Q: The target is the mini-circle protein from Brachybacterium phenoliresistens.

Target sequence: MPFFAPSTHGNEPAELASFLDQQCAQLRTTVHGLTDDQVRAAPTASGLSLAGLLAHVAQVVHASLSSVAMAPRTFELSQYAELNERIGLDGIFGGAETPDLSRDELLAVYDRGIALIRDPTVRDVPLDREIPLPDAPWAPPDFHIDARWMWLHLCTEVARHVGHADIIREAIDGATSFDLNDAVDAAEHTAE

Starting binder: GKKTLAEQIISTLKKDPGSFVAQMVAAIAIQEAEEYGDEKADDPYSLTLKEAEELLKWILENR

A: Every structure and binding outcome here is computed rather than measured.

Q: What does A26S, in the binder's second helix, do?

A: It is predicted to be harmless, and the starting design remains the incumbent. Serine rests against target W138 as alanine does, so either small side chain seems to fit.

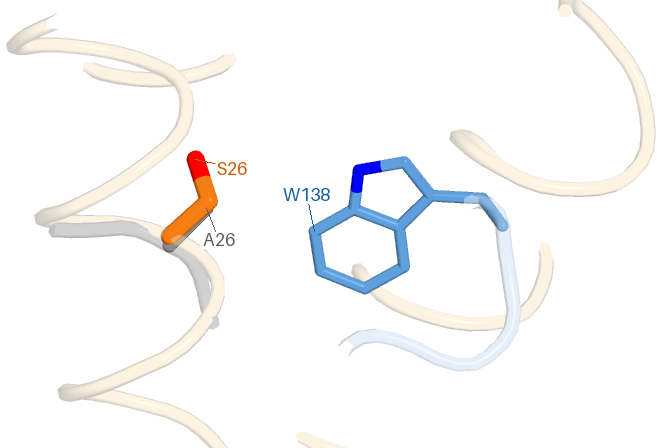
A26S beside target W138, with the old side chain gray, the new one orange and target residues blue. Each close-up shows one of several predicted models, with close polar atoms joined by dashes; some don't hold up in repeat predictions, and the text doesn't count them.

Q: What about E32Q, further along that helix?

A: Predicted affinity holds level, so it is not kept. Glutamate lies against target L77 and neutral glutamine only grazes it, suggesting that this contact matters little.

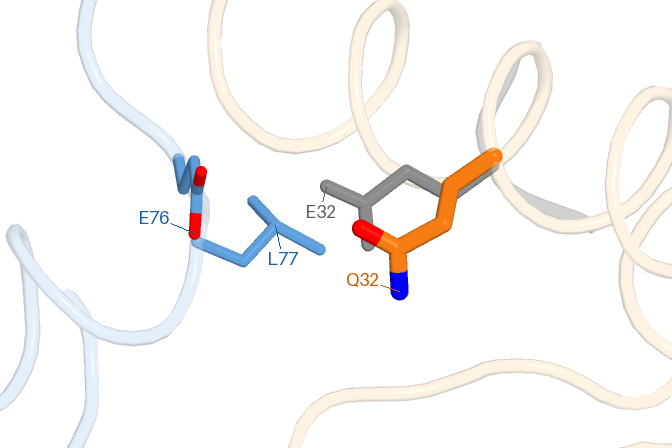
E32Q with target E76 and L77.

Q: And F20A with E32R, both in the second helix?

A: The calculation has no preference, and the incumbent stays. Alanine gives up phenylalanine's contacts with target L133, I145 and M150 but keeps W149 and H153, and its backbone hydrogen-bonds to the latter, perhaps compensating. Arginine hardly reaches target L77.

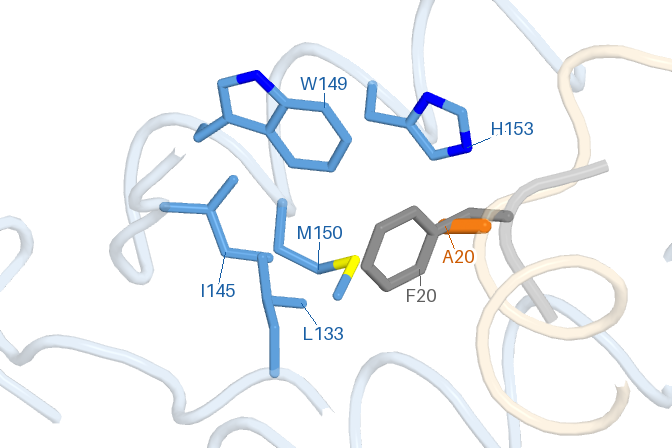
F20A among target L133, I145, W149, M150 and H153.

Q: How does F20S fare with D16H, in the loop before that helix?

A: The modelled interface is about as good, and neither is adopted. Serine touches only target H153, forming a hydrogen bond. Histidine still meets target H56 and H161, but without aspartate's hydrogen bonds or its salt bridge to target R160. It also removes a negative charge near target E157, which may offset those losses.

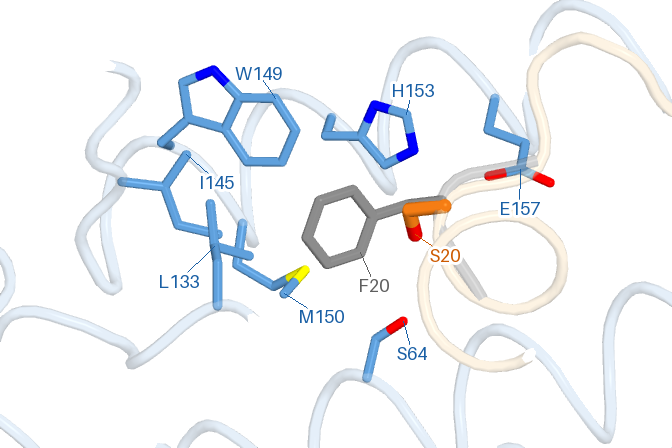
F20S with target residues including W149, M150, H153 and E157.

Q: What if the second helix takes A27F and I30Y?

A: They are predicted to be harmless but are not retained. Both rings keep the old contacts around target W138, with phenylalanine adding target A139 and tyrosine target P137. This loop apparently has room for bulk without rewarding it.

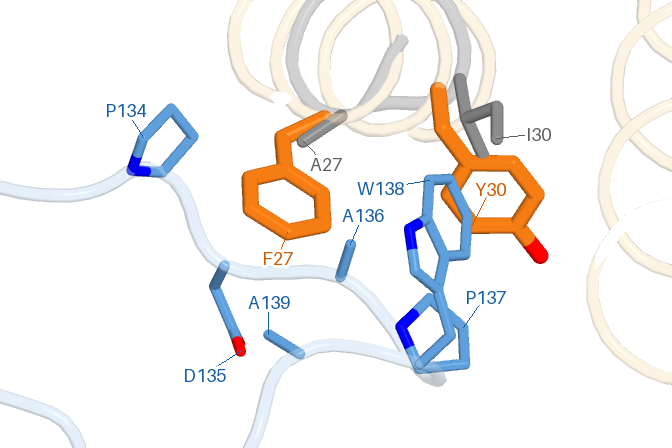
A27F and I30Y along target residues P134 to A139.

Q: What does I59V do in the binder's third helix?

A: Predicted affinity is essentially unchanged, so isoleucine stays. Valine is a carbon smaller but still reaches target W138.

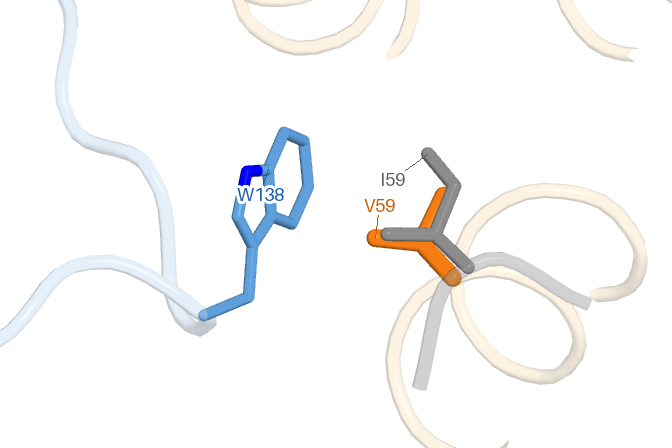
I59V beside target W138.

Q: How about S19N with F20I, where the loop enters the second helix?

A: The calculation rates this variant level with the incumbent, which stands. Binder position 19 only brushes the target either way. Isoleucine keeps target W149, M150 and H153 but loses L133 and I145.

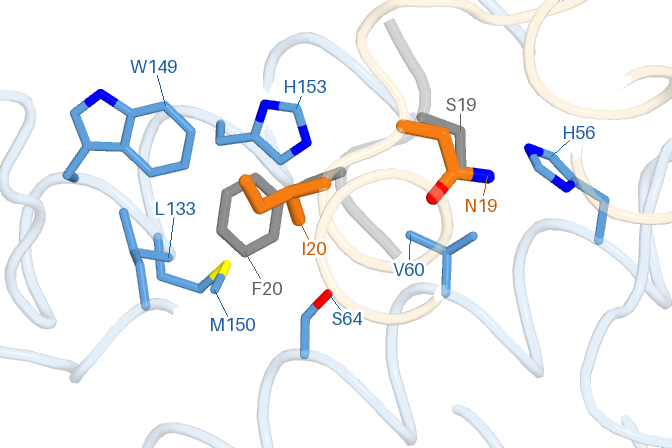
S19N and F20I with target residues including H56, V60, W149 and H153.

Q: And S11F in the first helix, with M24I in the second?

A: The modelled interface neither improves nor deteriorates, and both are dropped. Phenylalanine lies against target A96 and E97, where serine made little contact, while isoleucine keeps target P134 but loses L133. Gain and loss may cancel.

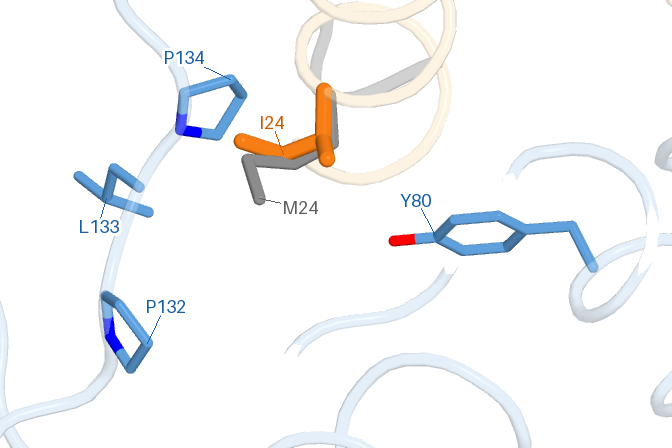
M24I with target Y80, P132, L133 and P134.

Q: What comes of I59L together with R63Y, at the binder's C-terminus?

A: Predicted affinity rises, and this variant becomes the incumbent. Both positions touch target W138 before and after, and an aromatic tyrosine may suit tryptophan better than a flexible, charged arginine. Contacts also shift elsewhere, with binder I28 gaining target Y80 and binder A29 replacing V25 against target L77. Neither substitution can take sole credit.

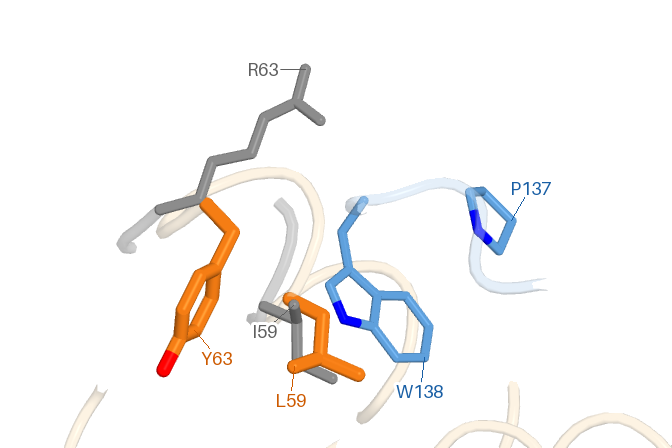
I59L and R63Y beside target P137 and W138.

Q: On that background, what about T12N in the first helix and L60H in the third?

A: The pair is predicted to be harmless, without displacing the incumbent. Asparagine touches target F93 and A96 where threonine touched G95. The histidine ring preserves leucine's contacts with target P137 and W138.

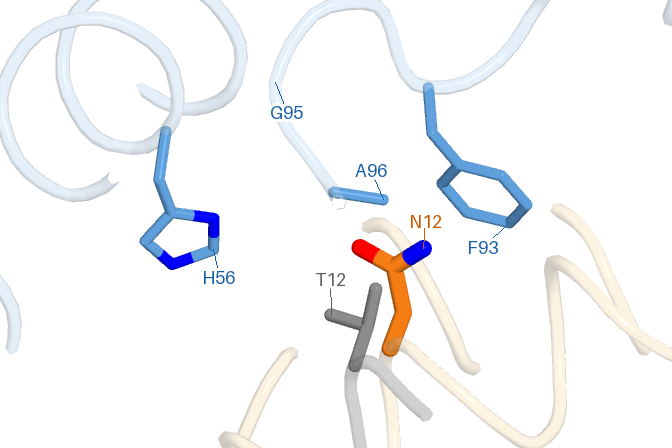
T12N with target H56, F93, G95 and A96.

Q: And L60M?

A: Predicted affinity stays about the same, so leucine remains. Methionine, similarly hydrophobic, covers the same target residues, P137 and W138.

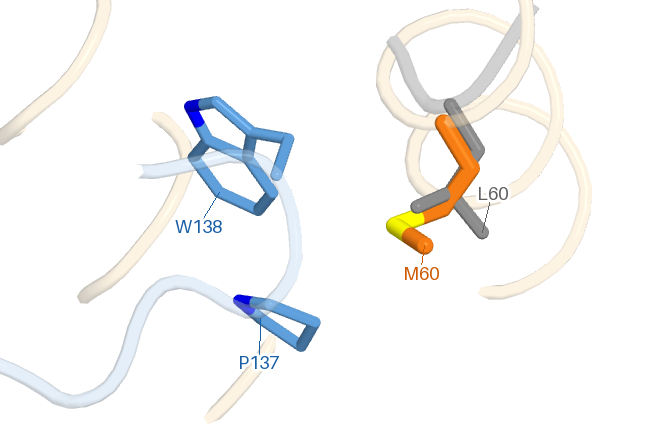
L60M beside target P137 and W138.

Q: What does F20I do by itself?

A: The calculation favors it, and it joins the incumbent. Isoleucine loses target I145 but retains L133, W149, M150 and H153, while the backbone of binder G18 gains a hydrogen bond to target H153. A smaller hydrophobic side chain may let the neighbouring loop settle. Earlier, F20I came with S19N and without I59L and R63Y, and either difference could explain that neutral result.

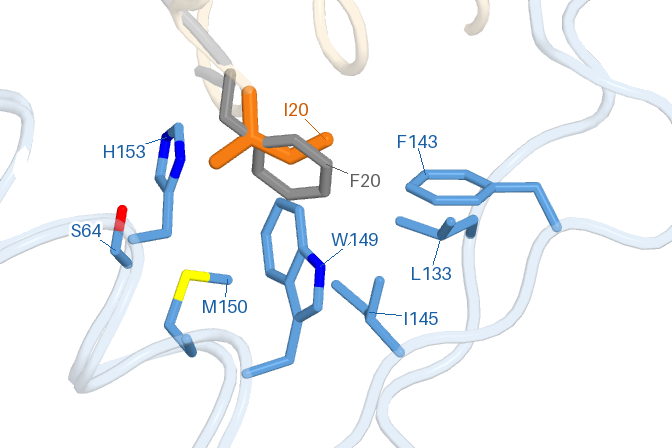
F20I among target residues including L133, I145, W149, M150 and H153.

Q: How do I30E and E32D fare in the second helix?

A: The modelled interface improves, and both are carried forward. Glutamate touches target W138 as isoleucine did, while the shorter aspartate nearly loses target L77. Far along the chain, binder K3 gains a hydrogen bond to the backbone of target A96. The local contacts do not explain the gain, and the two effects cannot be separated.

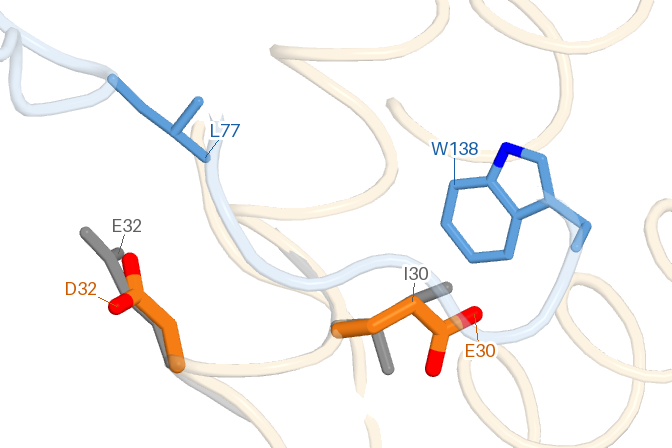
I30E and E32D with target L77 and W138.

Q: What happens with L60D?

A: Predicted affinity falls, and leucine is kept. Aspartate loses target P137 and scarcely meets W138, and binder K3 loses its contacts with target A96 and E97. Since histidine and methionine are tolerated here, the likely problem is a side chain too short and charged to cover those rings.

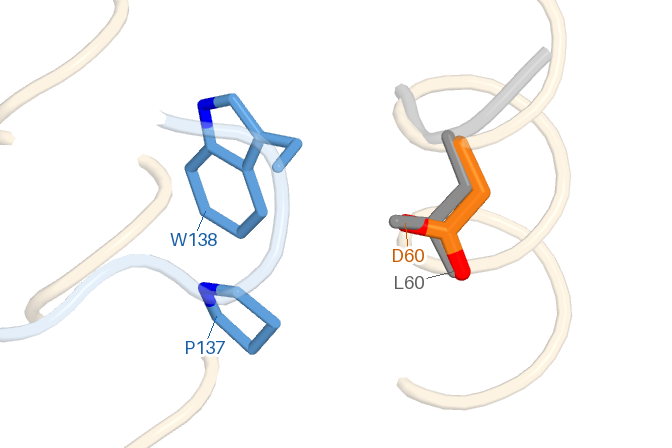
L60D beside target P137 and W138.

Q: What about Q31M, in the second helix, with Y63Q?

A: Together they are predicted to be harmful, so the incumbent stands. Methionine settles against target P134, which glutamine only skimmed. Binder Q63 still touches target W138 and adds a hydrogen bond to its backbone. Losing the aromatic ring may outweigh these gains, though Q31M could also be responsible.

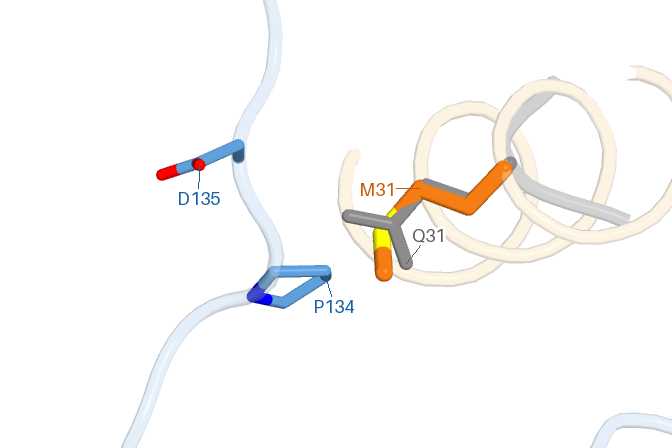
Q31M beside target P134 and D135.

Q: And G18D, in the loop before the second helix, with Y63R?

A: This variant is disfavored by the calculation and set aside. Aspartate keeps the backbone hydrogen bond to target H153 and adds a salt bridge to target R160, while arginine still touches target W138. Both variants that remove binder Y63 fare worse, which hints that its ring matters. However, both also lose the binder K3 bond to target A96, and giving up glycine's flexibility may carry its own cost.

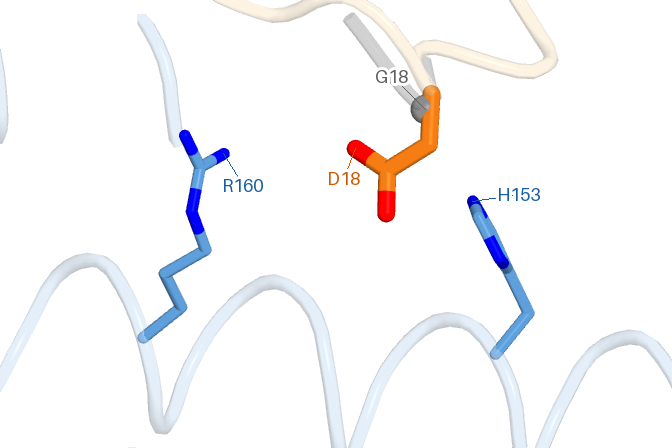
G18D with target H153 and R160.

Q: Which design is best overall?

A: The one carrying F20I, I30E, E32D, I59L and R63Y. The calculation favors it over the start by a wide margin, and its interface is predicted with confidence.

Final binder: GKKTLAEQIISTLKKDPGSIVAQMVAAIAEQDAEEYGDEKADDPYSLTLKEAEELLKWLLENY

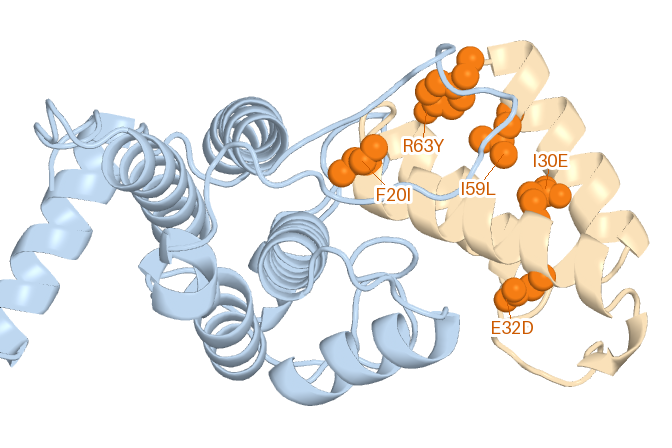
The final complex, with the target pale blue, the binder pale orange and the side chains that differ from the start as orange spheres.

Q: So what does this target want from a binder?

A: The predictions favor surrounding target W138. Binder A26, A27, E30, L56, L59, L60 and Y63 all lie against it, and Q23 hydrogen-bonds to it. Position 60 suits leucine, methionine or histidine, and tyrosine at 63 does well alongside leucine at 59. The acidic pair E30 and D32 is also favored, for unclear reasons.

At binder position 20, several sizes are tolerated, but the best design places isoleucine against target L133, W149, M150 and H153. Nearby, the binder's G18 backbone hydrogen-bonds to target H153, and binder D16 to target H56 and H161.

Hydrophobic binder residues V21, M24, V25 and I28 cover a surface including target L77, Y80, F93 and P134, while binder Q8, I9 and T12 gather around target F93. Most of these are never varied, so their importance is inferred from contacts.

The predictions argue against aspartate at binder position 60 and, less certainly, against replacing Y63. Added aromatic bulk at 11, 27 and 30 brings no predicted benefit in the combinations tried, and a new salt bridge or hydrogen bond does not ensure higher predicted affinity.